Student: The target is a PadR family transcriptional regulator from Acetobacteraceae.

Target sequence: MGCAPGVARQRGGGGCGLGLGIGRRRGRVFDNGDLRLLIMALLAEKPRHGYEIIKALEQCVGQGYSPSPGVIYPTLTLLEELGHASVTEERAGRRLYALTEAGAADLEPNRPAVEAILSRLAAGPAHRGIPPQVLRAMEALAGSVRARVQARPLDAAGIEAVAAAIDAAARAIEDL

Starting binder: SLRALFRRFAEERGDEEAEEFYENFLRFARHDPEAYRRFARALRRGDRREARRLFERYLPDFLDFFDAFVEFARRNQ

Modelled complex:
């Protein structure tokens, strides 16, 4: 699959305005059908654990996008039930998913659709709905962390302090 | 707090898999706050069956941590 952008030109409004379910209009980037195709494309590259699929999607889409585990894992179960993915359990709960021949056959006619989905996601901001002042603060925080780590490696206490500060901010926000 | 318990559990184990566990817990908490609250409540009440059901649904890649995490949470109340 690769994370190569922009092979299909985006047209405004069409796919984004077509909600297939009530939840689609709550700021979701794409529907579960789109997600199924992206997962299959990732498995076509190599076998992956569920959490590795989540991380690969975050990396491929970028812009702060993070898929829900509550959506990814049922989608993997569906693919297994359809015979499009197979699973090997490496140890209790640690499943490795691979694309089957049937899955590859289903994916190939949909390669252009995968490219269109990736292009649409690359054009859409993952920060939709966040007030600009909050977004700027989040970007500044990320920049501060990046700059500090790049300047000099943090020791274990420094890493813990940074993580704790971020966790405290998250808790404070949750309590609003 | 449950978030702090997850972080402390991962820190005490100190390996990459524990870090992945914590990262995936954060995704769970962010995306499914109602389920997160149910999980936290199940742990407080000692409802192991409900805690496992939610863990299997949202953190299935980390089931080998479940028993150890529940015991850790119980000890740290």
């Amino acid at each position: 699959m690769g994370c190569a952008p922009g092979v299909a030109r985006q047209r405004g409004g069409g796919g984004c305005g077509l909600g297939l379910g009530i939840g689609r209009r709550r700021g979701r980037v794409f529907d579960n059908g789109d997600l199924r195709l992206l997962i299959m494309a990732l498995l076509a590259e190599k076998p992956r654990h569920g959490y590795e699929i989540i991380k690969a999607l975050e990396q491929c889409v970028g812009q702060g996008y993070s898929p829900s585990p509550g959506v990814i894992y049922p989608t993997l179960t569906l693919l297994e039930e359809l015979g499009h993915a197979s699973v090997t359990e490496e140890r209790a709960g640690r499943r490795l998913y691979a694309l089957t021949e049937a899955g590859a056959a289903d994916l190939e006619p949909n390669r252009p659709a995968v490219e269109a989905i990736l292009s649409r996601l690359a054009a859409g901001p993952a920060h939709r709905g966040i007030p600009p002042q909050v977004l700027r603060a989040m970007e500044a925080l990320a920049g501060s962390v990046r700059a500090r780590v790049q300047a000099r490696p943090l020791d274990a206490a420094g890493i813990e302090a940074v993580a704790a500060a971020i966790d405290a901010a998250a808790r404070a926000i949750e309590d609003l | 707090s449950l978030r702090a318990l997850f972080r402390r559990f991962a820190e005490e184990r100190g390996d990459e898999e524990a870090e992945e566990f914590y990262e995936n817990f954060l995704r769970f908490a962010r995306h499914d706050p109602e389920a997160y609250r149910r999980f936290a409540r199940a742990l407080r009440r000692g409802d192991r069956r409900e805690a496992r059901r939610l863990f299997e649904r949202y953190l299935p890649d980390f089931l080998d941590f479940f028993d150890a995490f529940v015991e850790f949470a119980r000890r740290n109340q």

The complexes discussed here are modelled, and every binding outcome is a prediction drawn from them rather than a measurement.

What does R3K+D32F do to the starting binder, our baseline?

Tutor: Neither Arg3 in the binder's first helix nor Asp32 in a loop keeps steady contact with the target. Yet the mutant is expected to be a far weaker binder, and it cannot be placed reliably on the target. The contacts don't explain this, and either edit could be responsible.

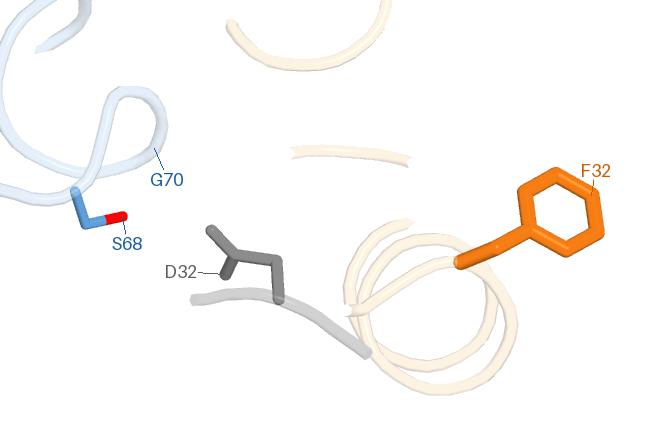
D32F is overlaid on the baseline pose near target Ser68 and Gly70, with the old side chain gray, the new one orange and target residues blue. Dashes in these pictures mark polar contacts in a single prediction; some don't hold up in repeat predictions, and the text doesn't count them.

Student: What about D61K?

Tutor: Binder Asp61, in a loop, hydrogen-bonds to target Tyr73 and the backbone of target Tyr51, and rests against both residues. Predicted affinity decreases sharply, leaving no dependable binding arrangement. Lysine is longer, oppositely charged and unable to accept hydrogen bonds, so it probably cannot stand in for the carboxylate.

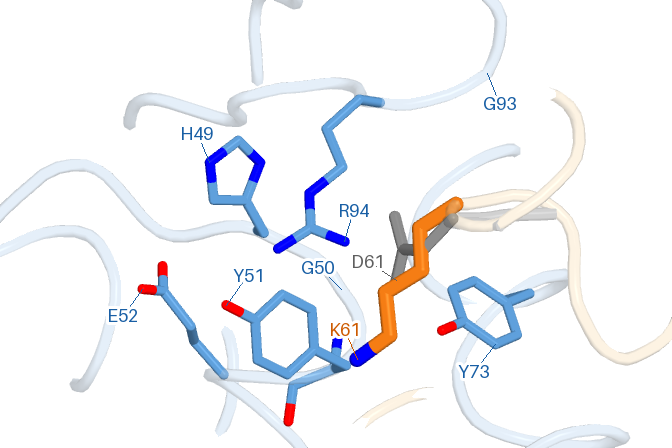
D61K is overlaid on the baseline pose beside target Tyr51, Tyr73 and Arg94.

Student: How does D64E fare?

Tutor: Asp64, in binder helix 5, forms a salt bridge with target Arg91. The edit is predicted to be tolerated, without improving on the baseline. Glu64 lies against target Ala92 instead, and binder Leu63 loses touch with target Gly93. That particular salt bridge seems dispensable.

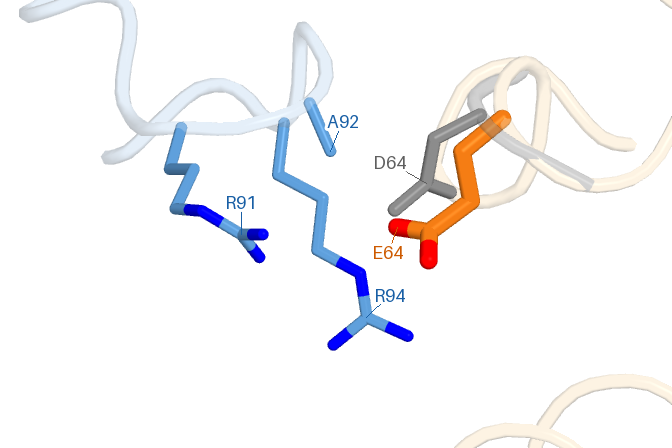
D64E is shown with target Arg91, Ala92 and Arg94.

Student: And E11R+N24M?

Tutor: Binder Glu11 in helix 1 has no lasting target contact, while Asn24 in helix 2 only grazes target Tyr51, Ile54, Pro69 and Tyr73. Predicted affinity is about the same, so the baseline stays.

Arg11 remains unengaged, but Met24 settles against target Tyr51, Ile54 and Pro69. Tyr51 trades its hydrogen bond with binder Glu20 for one with Glu23 and loses its packing with binder Asp61 and Phe62. Binder Arg27 also approaches the like charge of target Lys55. These costs may cancel the new hydrophobic contact.

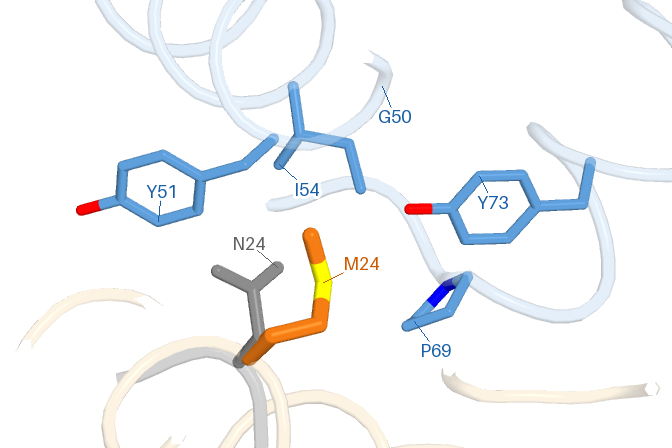
N24M is shown with target Tyr51, Ile54, Pro69 and Tyr73.

Student: What happens with R3Q+Y58F?

Tutor: Binder Arg3 has no steady partner, and Tyr58 in helix 4 sits against target Gly70. The pair is predicted to be tolerated but isn't kept. Gln3 finds no partner either, and Phe58 still covers Gly70, suggesting the hydroxyl is unnecessary. Binder Glu20 gains a salt bridge to target Lys55 and binder Asp64 meets target Ala92, while binder Leu63 leaves target Gly93.

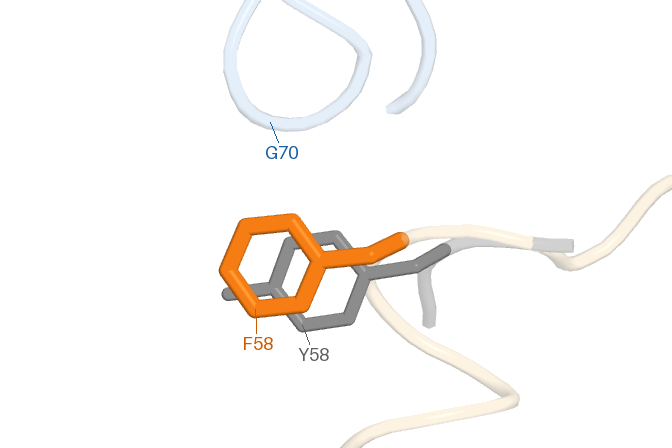
Y58F is shown with target Gly70.

Student: What does D61S do?

Tutor: It replaces the aspartate that bonds to target Tyr51 and Tyr73, and is predicted to be severely damaging. No trustworthy complex emerges. Serine can hydrogen-bond, but it is shorter and uncharged, so polarity alone appears insufficient.

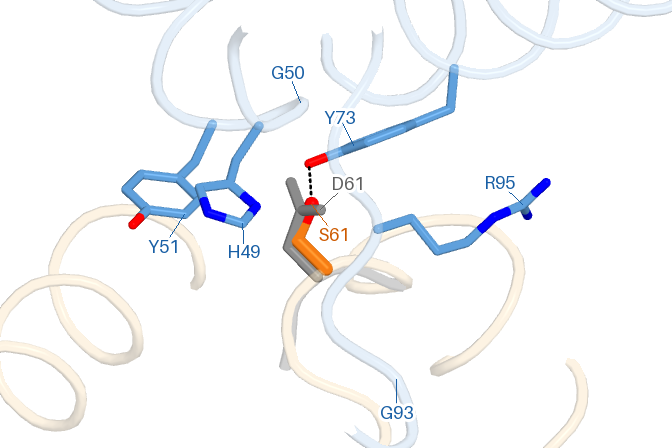
D61S is shown with target Gly50, Tyr51 and Tyr73.

Student: How about Y58W+D64F?

Tutor: In the baseline, binder Tyr58 touches target Gly70, and binder Asp64 pairs with target Arg91. Predicted affinity hardly moves, and the baseline stands. Trp58 spans target Pro69 and Gly70. Phe64 leans on target Arg91 and Arg94, and its backbone bonds to that of target Ala92. Binder His31 adds a hydrogen bond to the backbone of target Pro67. Both sites seem to have room for large rings, but extra contacts need not bring a gain.

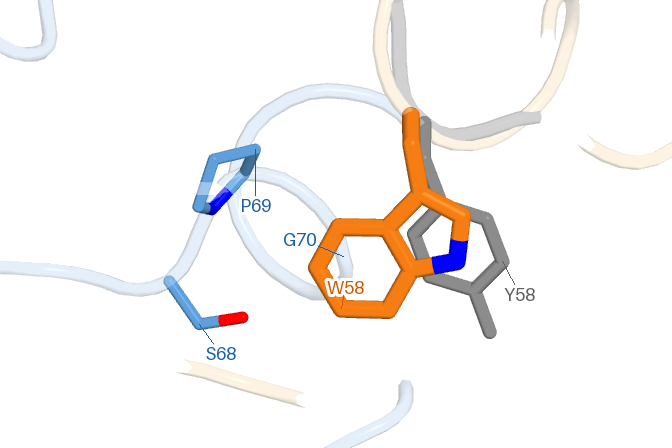
Y58W is shown with target Ser68, Pro69 and Gly70.

Student: And D61V?

Tutor: Binder Asp61 offers both packing and hydrogen bonds to target Tyr51 and Tyr73. The valine mutant is expected to be a much weaker binder, with no reliable placement. Valine is similar in size, but its side chain cannot hydrogen-bond. Taken with lysine and serine, this suggests the site needs a compact, negatively charged acceptor.

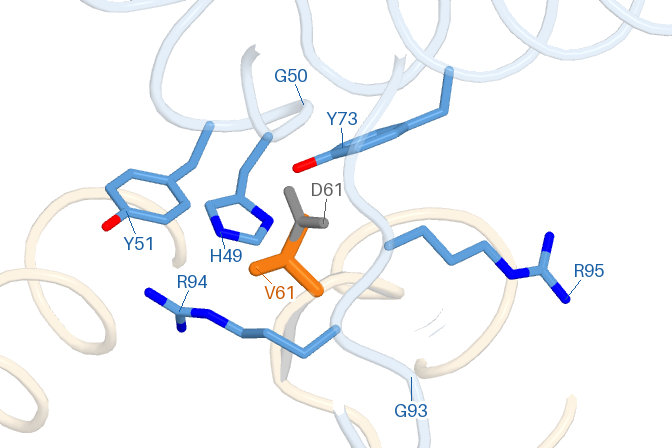
D61V is overlaid on the baseline pose beside target Tyr51, Tyr73 and Arg94.

Student: What comes of H31Q+D32N?

Tutor: His31, in binder helix 2, hydrogen-bonds to the backbone of target Ser66 and lies along Pro67 and Ser68. Binder Asp32 has no steady contact. Predicted affinity decreases greatly, and the binder's position becomes uncertain. Losing the histidine ring is a plausible cause, but both mutants that replace Asp32 fare badly, so that residue may matter too, perhaps by shaping its loop.

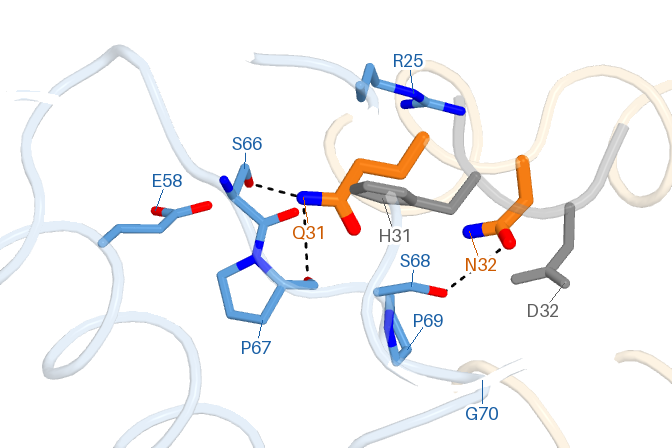
H31Q+D32N is shown with target Ser66, Pro67 and Ser68.

Student: What about Y22F?

Tutor: Tyr22, in binder helix 2, makes no persistent contact with the target. The edit is predicted to be neutral and isn't carried forward. Phe22 is equally uninvolved, so the hydroxyl apparently contributes little.

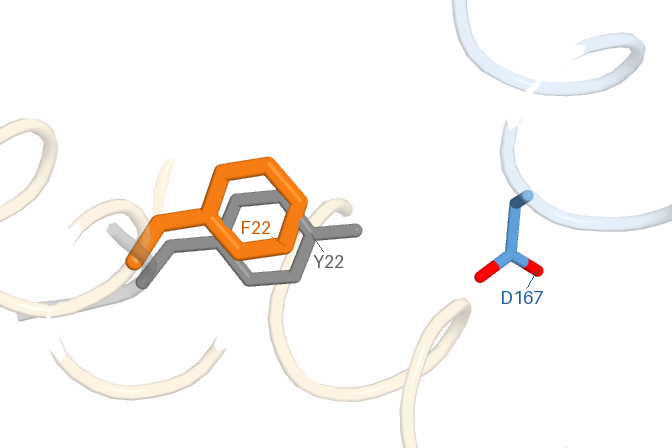
Y22F is shown with target Asp167.

Student: How does E20G turn out?

Tutor: Glu20, in binder helix 2, touches and hydrogen-bonds to target Tyr51 and forms a salt bridge with target Arg94. Its removal is predicted to be tolerated, leaving the baseline in place. Gly20 only brushes Tyr51, but other binder residues may compensate: Glu23 pairs with target Lys55, Asn24 bonds to target Tyr73, and Asp61 gains a backbone hydrogen bond with Arg94.

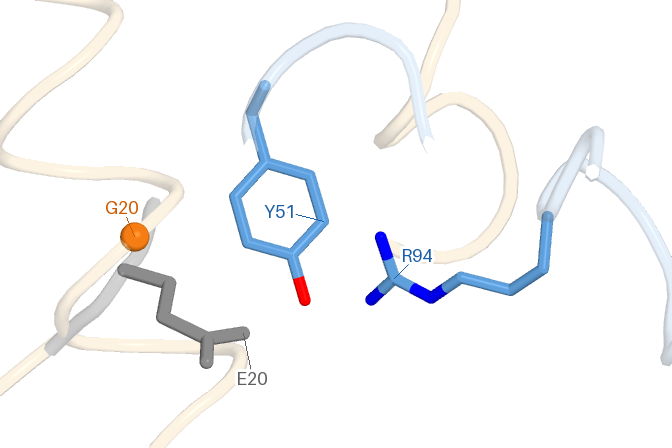
E20G is shown with target Tyr51 and Arg94.

Student: And E17M+Y22L?

Tutor: Glu17, in binder helix 2, forms salt bridges with target Arg91 and Arg94 and rests on the latter, while binder Tyr22 has no steady partner. Predicted affinity increases, and this mutant becomes the baseline.

Met17 nestles against target Tyr51 and Arg94, and Leu22 stays out of steady contact. Binder Glu20 swaps its Tyr51 hydrogen bond for a salt bridge with target Lys55, and binder Asp61 gains a backbone bond with Arg94. Binder Asp64 meets target Ala92 as binder Leu63 leaves target Gly93. Flexible, nonpolar methionine may suit the tyrosine ring and the arginine's hydrocarbon stem, though neither edit can be credited alone.

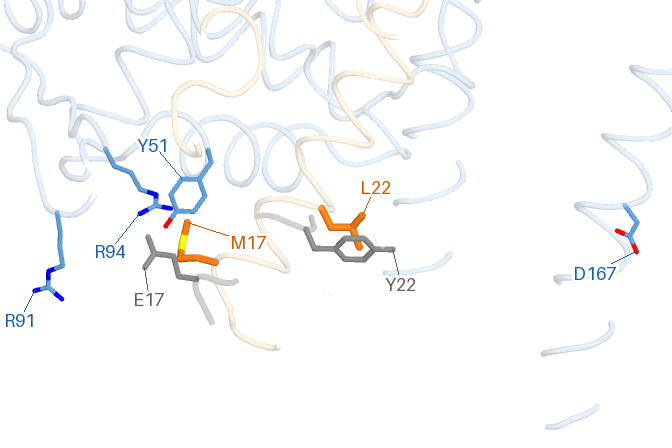
E17M+Y22L is shown with target Tyr51, Arg91, Arg94 and Asp167.

Student: What does F28V do on that baseline?

Tutor: Phe28, in binder helix 2, only skims target Pro69. The edit is predicted to be advantageous and joins the baseline. Val28 makes fuller contact with Pro69, so the smaller, branched side chain probably fits the proline ring more snugly.

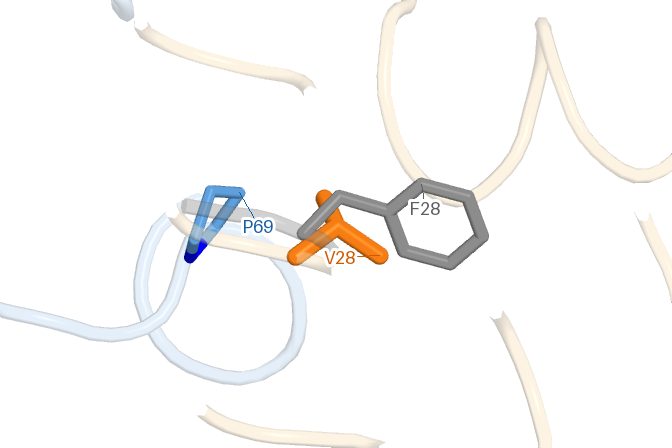
F28V is shown with target Pro69.

Student: What about P60A+D64N?

Tutor: The binder's loop residue Pro60 rests on target Tyr73, while Asp64 now touches target Ala92 and pairs with target Arg94. The mutant is expected to be a far weaker binder, with no convincing docked position, and is dropped. Alanine may loosen the loop carrying Asp61, and asparagine removes a charge, but their effects can't be separated.

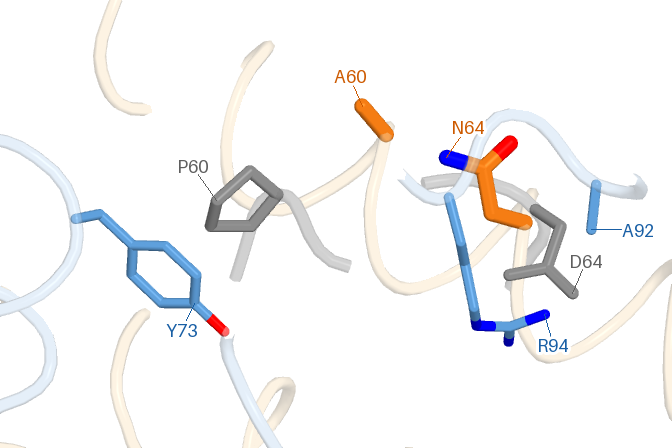
P60A+D64N is overlaid on the baseline pose beside target Tyr73, Ala92 and Arg94.

Student: And R57A+D64R?

Tutor: Arg57, in binder helix 4, lightly touches target Gly70 and Tyr73, and binder Asp64 engages target Ala92 and Arg94. The pair is predicted to be highly damaging, so the baseline holds. Ala57 just grazes Tyr73, and Arg64 keeps the Ala92 contact without the salt bridge. Binder Asp61 loses its backbone bond with Arg94 and gains a bond to the backbone of target Gly50. A positive charge near Arg94 may be unwelcome, although R57A could contribute.

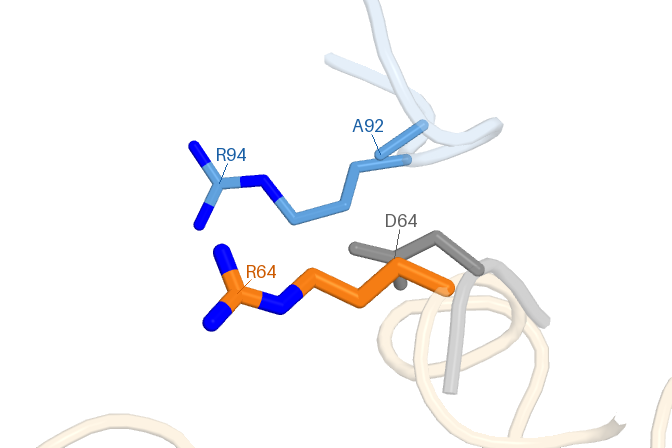
D64R is shown with target Ala92 and Arg94.

Student: Which design comes out best overall?

Tutor: The one carrying E17M+Y22L+F28V, which is expected to be a far stronger binder than the starting design.

Final binder: SLRALFRRFAEERGDEMAEEFLENFLRVARHDPEAYRRFARALRRGDRREARRLFERYLPDFLDFFDAFVEFARRNQ

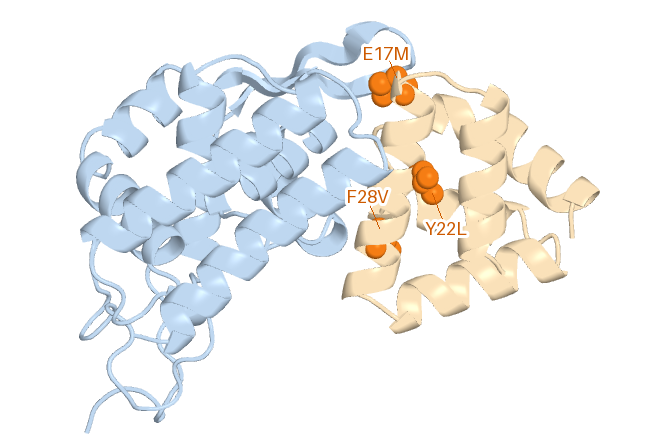
The final complex shows the target in pale blue and the binder in pale orange, with the E17M+Y22L+F28V side chains as orange spheres.

Student: What does this target want from a binder?

Tutor: Most clearly, the predictions favor aspartate at binder position 61, hydrogen-bonded to target Tyr73 and the Tyr51 backbone, with binder Pro60 and Phe62 against those tyrosines. They also favor a compact hydrophobic residue, valine, at 28 against target Pro69, and methionine at 17 against target Tyr51 and Arg94, accompanied by binder Leu22.

The modelled interface also uses binder His31 along target Ser66 to Ser68, and binder Arg27, never edited, paired with target Glu58. Binder position 58 accepts different aromatic rings over target Gly70. In the starting design, position 20 tolerates glycine, and 64 tolerates glutamate or, alongside Trp58, phenylalanine.

The predictions argue against lysine, serine or valine at 61. With less certainty, because the edits come in pairs, they discourage disturbing binder His31, Asp32, Arg57 or Pro60, and favor keeping Asp64 over asparagine or arginine beside target Arg94.